Student: What is the target?

Tutor: Dynein light chain from the whipworm Trichuris. The site combines exposed strands, neighbouring loops and an acidic tail.

Student: Here is the target: MGEEVVIRHMEKKLCKEYDRRIRIITAEVHEKMLKVAVRLMCEGLQKKKPINDIAETIVRAFRKAMKHAHWHCVIGKRYGSNVSHEQGYYLYFYVDQLAIMLFRTRERCERDDDYDD

And the starting 93-residue minibinder: MASRRELRRLLREVRRAARRLMRALRRLGPRYSAELYGAERPRGRIVLIAVDLGEPDGIPEIYEASEGNAEQLRELIAYIREVEARVRALAAQ

A model of the two together, with the target as the first chain:
Amino acid sequence: MGEEVVIRHMEKKLCKEYDRRIRIITAEVHEKMLKVAVRLMCEGLQKKKPINDIAETIVRAFRKAMKHAHWHCVIGKRYGSNVSHEQGYYLYFYVDQLAIMLFRTRERCERDDDYDD
Amino acid sequence: MASRRELRRLLREVRRAARRLMRALRRLGPRYSAELYGAERPRGRIVLIAVDLGEPDGIPEIYEASEGNAEQLRELIAYIREVEARVRALAAQ
Repeated sequence: MGEEVVIRHMEKKLCKEYDRRIRIITAEVHEKMLKVAVRLMCEGLQKKKPINDIAETIVRAFRKAMKHAHWHCVIGKRYGSNVSHEQGYYLYFYVDQLAIMLFRTRERCERDDDYDD
Repeated sequence: MASRRELRRLLREVRRAARRLMRALRRLGPRYSAELYGAERPRGRIVLIAVDLGEPDGIPEIYEASEGNAEQLRELIAYIREVEARVRALAAQ
């Protein structure tokens, strides 16, 4: 309840600062890192950087601030249901129609039943 | 509520479908790709695929599912198979 009000207030400030529609779906990170991610996204869009380059920039910022983290970021148009996706991300927000999702990957991909070994 | 065994089976199916899609995309050229990610959080895990179909704007399609939700995993599998069918139709020309 109180956390939701704080997030909505922050959205309004960020929307005004960057003159873009910003909607925060999930923010399981310090406010400072949320602001960094939004800034890097909006700056990258203003400079017309390729989407994947912006995502890499955000990941590098998180890796620098957070030791031992296997951070990954994807940016794109999201397909499928919205209801169930909020629980898997450390940061999930929109700038205009683009979804930005920041998460930690498992160190190794599981391949249990595909191995003969 | 799906069993753990059923969820593991569906996750294996997601991986198999994703690998088939990746192979089909490689045949079209280096601009086409798909990447499958497992994302981990304290309250659950998600699997997501990011697909680049060589669009001029370079904006990937992203589809995700909770690893604990069989319906969502089935929907993700259906999405991957639909994309693969589109890719195969293009490659058949």

Tutor: Every structure and binding verdict here comes from computation, not experiment. Each round's substitutions are made in the best binder so far, the reference.

Student: Is Ala39Val/Glu40Asp a gain-of-affinity change?

Tutor: Yes, predicted affinity improves, making this the reference. On the binder's first strand, Val39 keeps the target's Phe103 and also reaches Tyr89, plausibly filling space better. Asp40 stays against target Arg106 but loses a backbone hydrogen bond to Arg104. Neither earns sole credit.

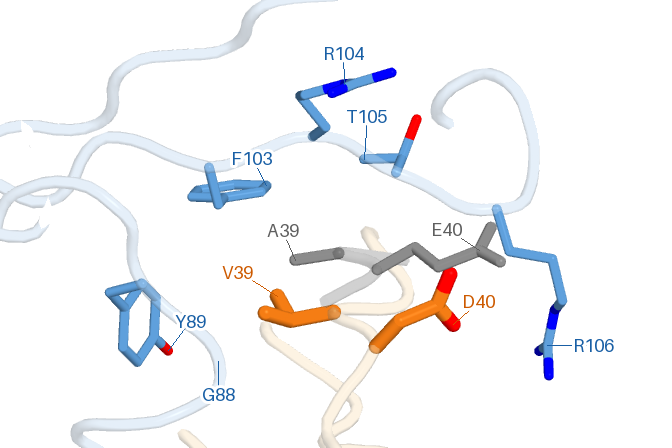
Ala39Val/Glu40Asp near target Tyr89, Phe103 and Arg106, with old side chains gray, new ones orange and target residues blue. Here and below, any dashes link polar atoms that lie close in one sampled model; the text follows the consensus of the predictions, so the two can differ.

Student: Would Arg15Lys/Arg19Met/Arg45Leu/Glu75Lys bind any differently from the reference?

Tutor: Yes, more weakly in the prediction, and in another pose. Binder positions 15, 45 and 75 lose their respective target partners Glu110, Arg106 and Ser81, apparently outweighing any relief from repulsion near Arg106.

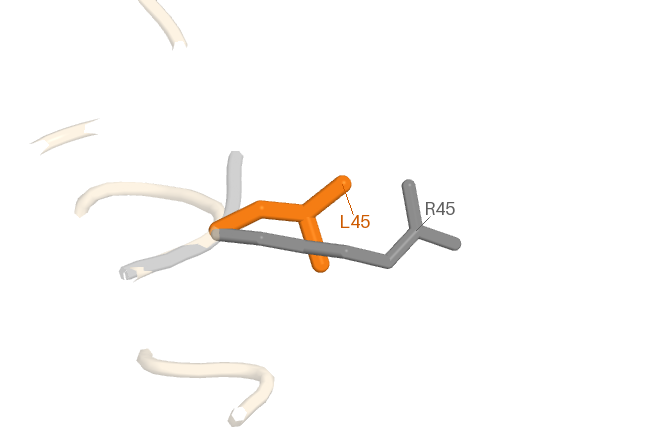
Arg45Leu, with the old binder overlaid on the new pose and no target residue close enough to draw.

Student: Is Ala34Tyr/Ile62Val going to bind worse?

Tutor: Yes, far worse computationally, with no reliable placement. Ile62, on the binder's third strand, lies against target Val74, Ile75, Gly76 and Met101. Valine may underfill that patch, though bulk at previously noncontacting position 34 could also matter.

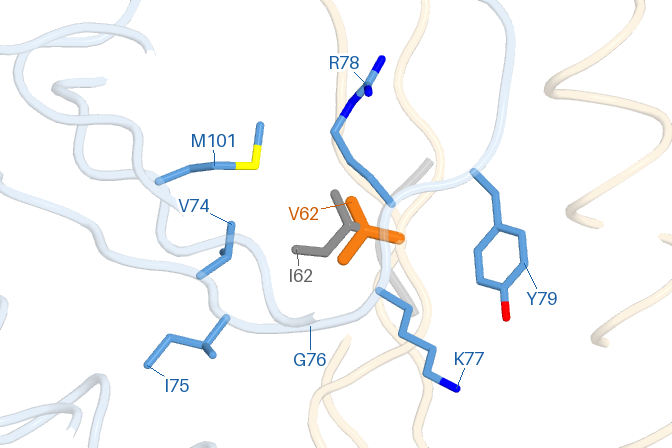
Ile62Val overlaid on the earlier pose, near target Val74, Ile75, Gly76 and Met101.

Student: True or false: Arg23His/Arg26Thr/Leu36Arg/Glu61Pro weakens binding.

Tutor: True, predicted binding is far weaker, and the pose is uncertain. Binder Glu61 rested on target Tyr79, while the others made little or no contact. Proline lacks a backbone NH and may distort the third strand.

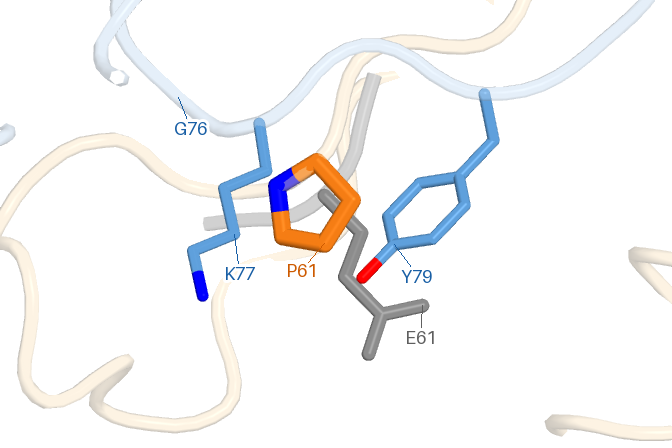
Glu61Pro overlaid on the earlier pose, near target Gly76, Lys77 and Tyr79.

Student: How does Arg23Val/Glu75Asp affect the thermodynamic favourability of binding?

Tutor: It goes down sharply in the model, and the pose shifts. On the binder's second helix, the shorter Asp75 loses the hydrogen bond to target Ser81. Val23 gives up a glancing contact with Tyr115 and a positive charge near the acidic tail.

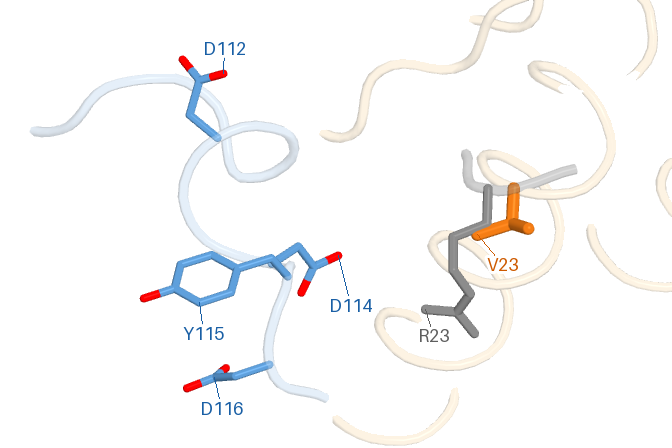
Arg23Val near target Asp112, Asp114, Tyr115 and Asp116.

Student: Assume Arg26Lys/Ile46Ser is introduced. Is binding predicted to drop?

Tutor: No, it is predicted to stay about level, though in a different pose, and the reference stands. Binder position 26 has no lasting contact either way, and Ile46 only grazed target His85 and Tyr89, so perhaps little is lost.

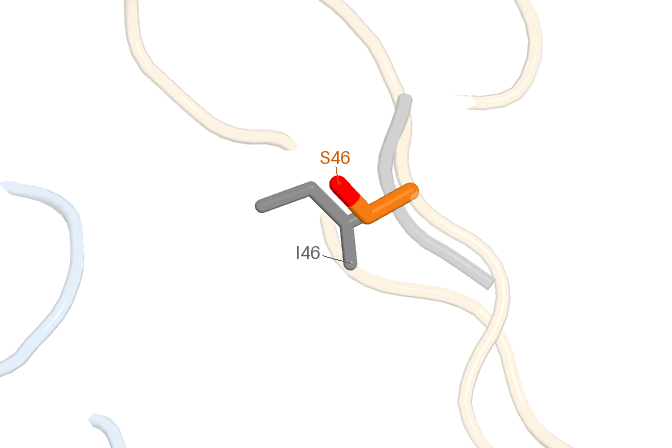
Ile46Ser, with the old binder overlaid on the new pose and no target residue close enough to draw.

Student: Does Pro60Ala/Glu75Asn gain affinity?

Tutor: No, it greatly reduces predicted affinity. Binder Ala60 keeps the backbone bond to target Lys77 but loses proline's contact with Ile51. Asn75 loses the Ser81 bond, as every replacement there has, though never in isolation.

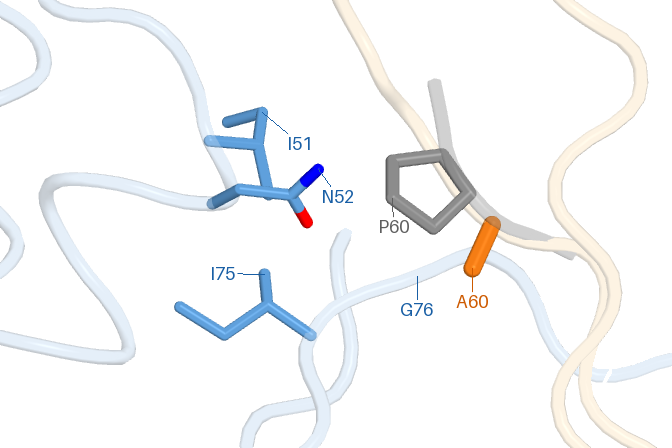
Pro60Ala near target Ile51, Asn52, Ile75 and Gly76.

Student: Would Tyr37Met/Ile46Ser bind any differently?

Tutor: Yes, more weakly, as modelled. Binder Met37 retains target Val74 and Phe103 but loses His72 and Thr105. Since Ile46Ser was tolerated in another pairing, the missing broad aromatic ring is the likelier cause.

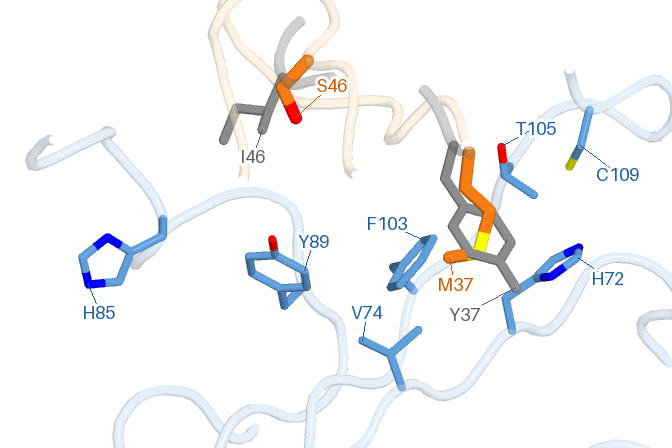
Tyr37Met/Ile46Ser near target His72, Val74, Tyr89, Phe103 and Thr105.

Student: Will Leu36Ile/Glu61Val bind worse?

Tutor: Yes, far worse by prediction. Yet binder Val61 still meets target Tyr79, Ile36 brushes Glu110, and binder Arg41 gains a salt bridge to Glu86. Although binder Arg45 leaves Arg106, the contacts don't explain such a fall.

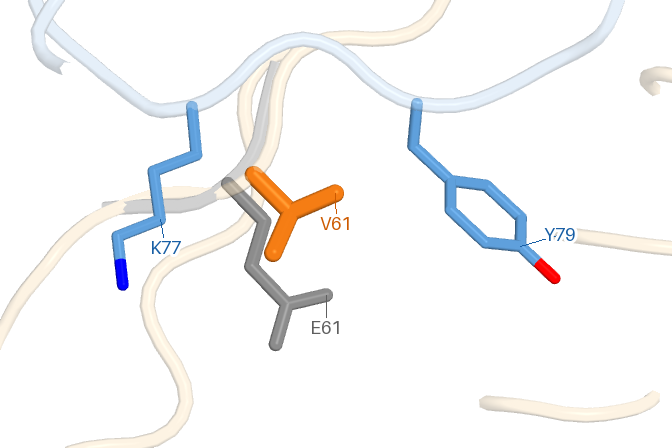
Glu61Val near target Lys77 and Tyr79.

Student: True or false: Leu48Ile/Ala50Glu makes a weaker binder.

Tutor: True, it is computed to be much weaker. These second-strand positions leave the target's Val74 region for His30 and, in Glu50's case, Lys32, in a different pose. A charge beside that hydrophobic patch may be costly, as may altered branching at 48.

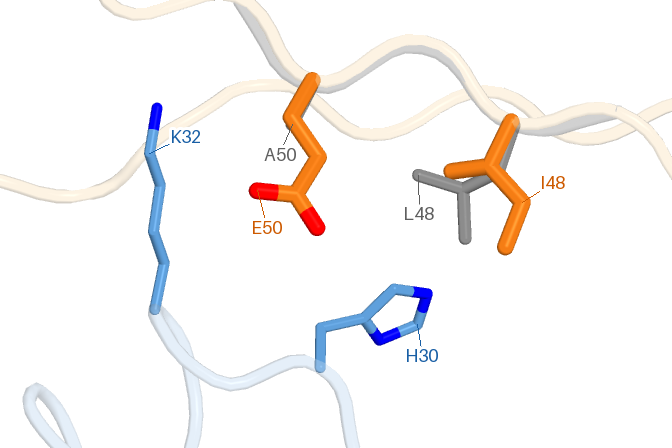
Leu48Ile/Ala50Glu near target His30 and Lys32, with the old binder overlaid on the new pose.

Student: How does Arg15Asp/Leu36His/Arg41Lys/Gln72Glu affect the favourability of binding?

Tutor: It falls steeply in the prediction, with no dependable pose. Binder Arg15 lay against target Glu110, which aspartate could repel, and Arg41 against Gln87 and Gly88. The other positions had little or no contact, but blame can't be assigned.

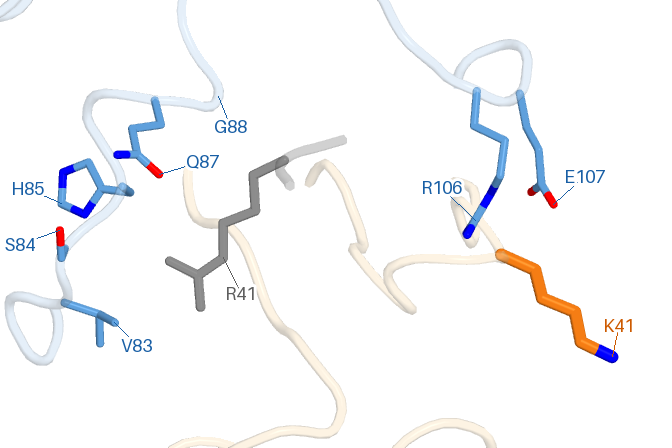
Arg41Lys overlaid on the earlier pose, near target Gln87, Gly88 and Arg106.

Student: Assume Met22Arg/Ala50Gln is introduced. Does predicted binding drop?

Tutor: No, it is predicted to rise, giving a new reference. On the binder's first helix, Arg22 forms a salt bridge with target Asp112 where methionine had no steady partner. Ala50 only skimmed target Val74; Gln50 lies against it and hydrogen-bonds to Asn52 and the Ile75 backbone. Unlike glutamate, glutamine is neutral and can donate hydrogen bonds, which may suit this spot. Either substitution could carry the gain.

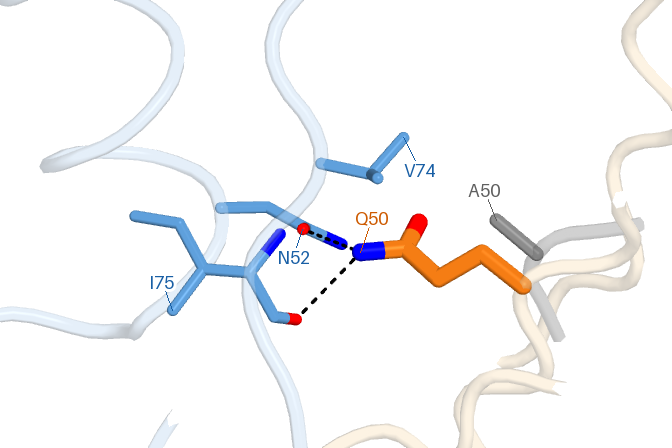
Ala50Gln near target Asn52, Val74 and Ile75.

Student: Is Pro30Arg/Gly38Phe/Ile59Val/Glu64Asp a gain-of-affinity change?

Tutor: Yes, predicted affinity improves, and this becomes the reference. Binder Asp64 keeps the links to target Arg78 and Tyr89 and adds backbone bonds with Tyr79 and Ser81; perhaps its shorter side chain draws the strands together. As the pose shifts, binder Arg43 pairs with target Glu28, and Ile46 settles onto Tyr89 and Phe103. Arg30, Phe38 and Val59 make little or no contact, but no substitution is isolated.

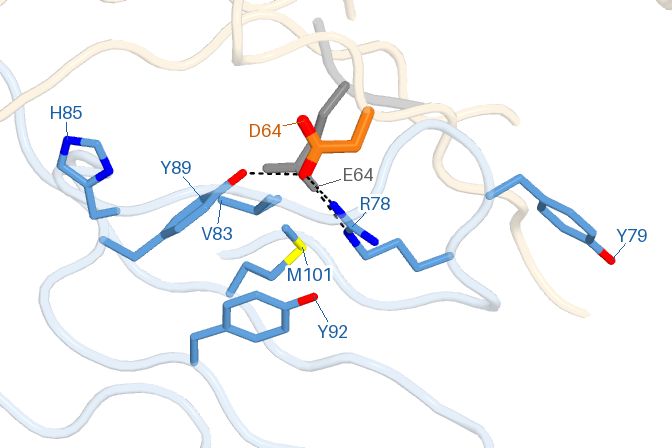
Glu64Asp near target Arg78, Tyr79 and Tyr89.

Student: Would Glu35Asp/Tyr37Arg/Ile62Lys/Glu67Ala bind any differently?

Tutor: Yes, far more weakly in the model, without a trustworthy pose. Binder positions 37 and 62 covered target Val74, Met101 and Phe103 between them, and burying charges there is probably costly. Positions 35 and 67 were peripheral.

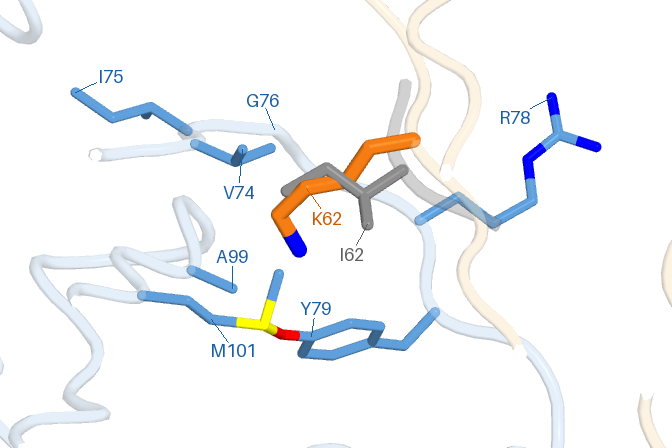
Ile62Lys overlaid on the earlier pose, near target Val74, Ile75 and Met101.

Student: Is Arg41Ser/Arg43Lys/Arg45Lys/Leu48Phe going to bind worse?

Tutor: Yes, predicted binding is worse, with a shifted pose. Binder Lys43 loses arginine's salt bridge to target Glu28 and bond to the Tyr89 backbone, Ser41 leaves Arg106, and Lys45 loses faint loop contacts. Phe48 trades Tyr89 for Met101 and Phe103, apparently without compensating.

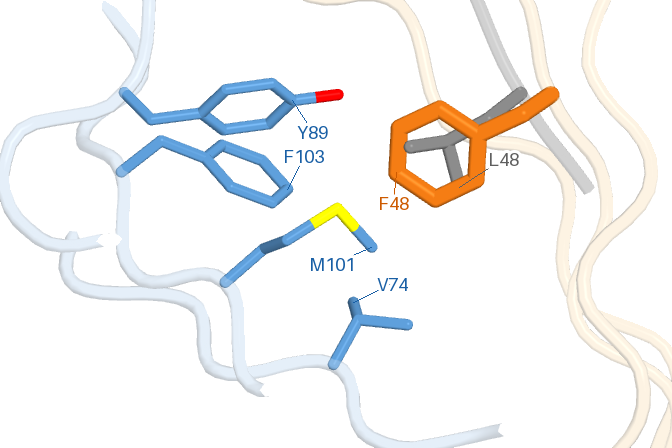
Leu48Phe near target Val74, Tyr89, Met101 and Phe103.

Student: True or false: Ile46Asp/Asp52Ser weakens binding.

Tutor: True, predicted binding becomes far weaker as the pose shifts. Binder Ser52 gains a hydrogen bond to target Asn52, but Asp46 abandons Gly88, Tyr89 and Phe103 for Asn82, and the Glu28 salt bridge goes. Ile46 is more engaged than when serine was tolerated, and a charge probably suits those rings poorly.

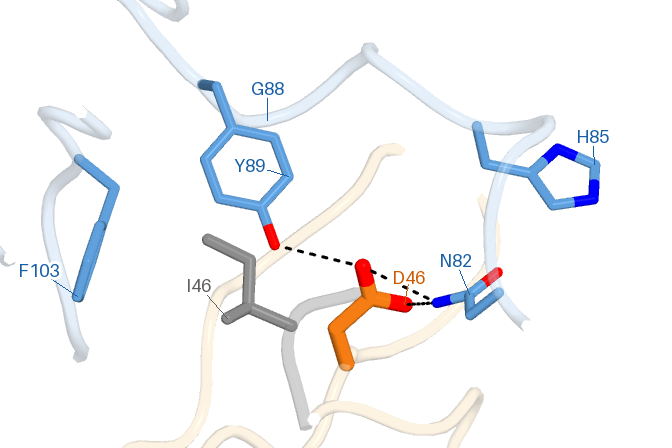
Ile46Asp near target Asn82, Gly88, Tyr89 and Phe103.

Student: Which design is best overall?

Tutor: The one combining Ala39Val/Glu40Asp, Met22Arg/Ala50Gln and Pro30Arg/Gly38Phe/Ile59Val/Glu64Asp. It has a confidently modelled interface and far better predicted binding than the start: MASRRELRRLLREVRRAARRLRRALRRLGRRYSAELYFVDRPRGRIVLIQVDLGEPDGVPEIYDASEGNAEQLRELIAYIREVEARVRALAAQ

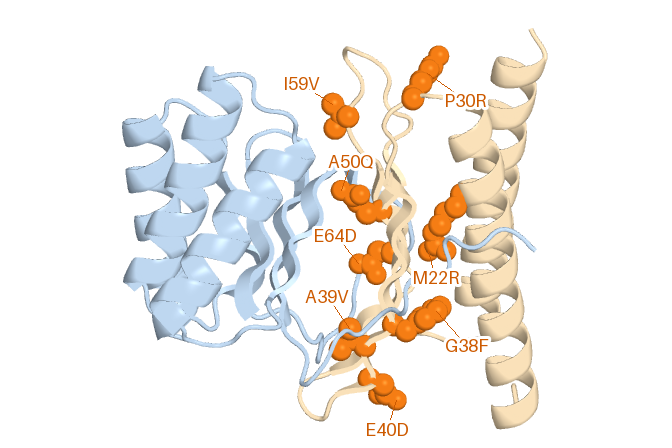
The final complex, with the target pale blue, the binder pale orange and changed side chains as orange spheres.

Student: What does this target want from a binder?

Tutor: The predictions favor a hydrophobic centre, with binder Tyr37, Val39, Ile46, Leu48 and Ile62 covering target Val74, Tyr89, Met101 and Phe103. Beside it, they favor backbone pairing from binder Pro60, Ile62 and Asp64 along target Lys77 to Ser81, with neutral, polar Gln50 reaching Asn52. Around the rim, they favor complementary charges: binder Asp64 for Arg78, Arg43 for Glu28, and arginines at 19, 22 and 26 for the acidic tail.

They disfavor charged or smaller side chains at 37 and 62, acids at 46 and 50, and replacing Pro60, Glu61 or Glu75. Because substitutions always came in groups, each single-position preference remains an inference.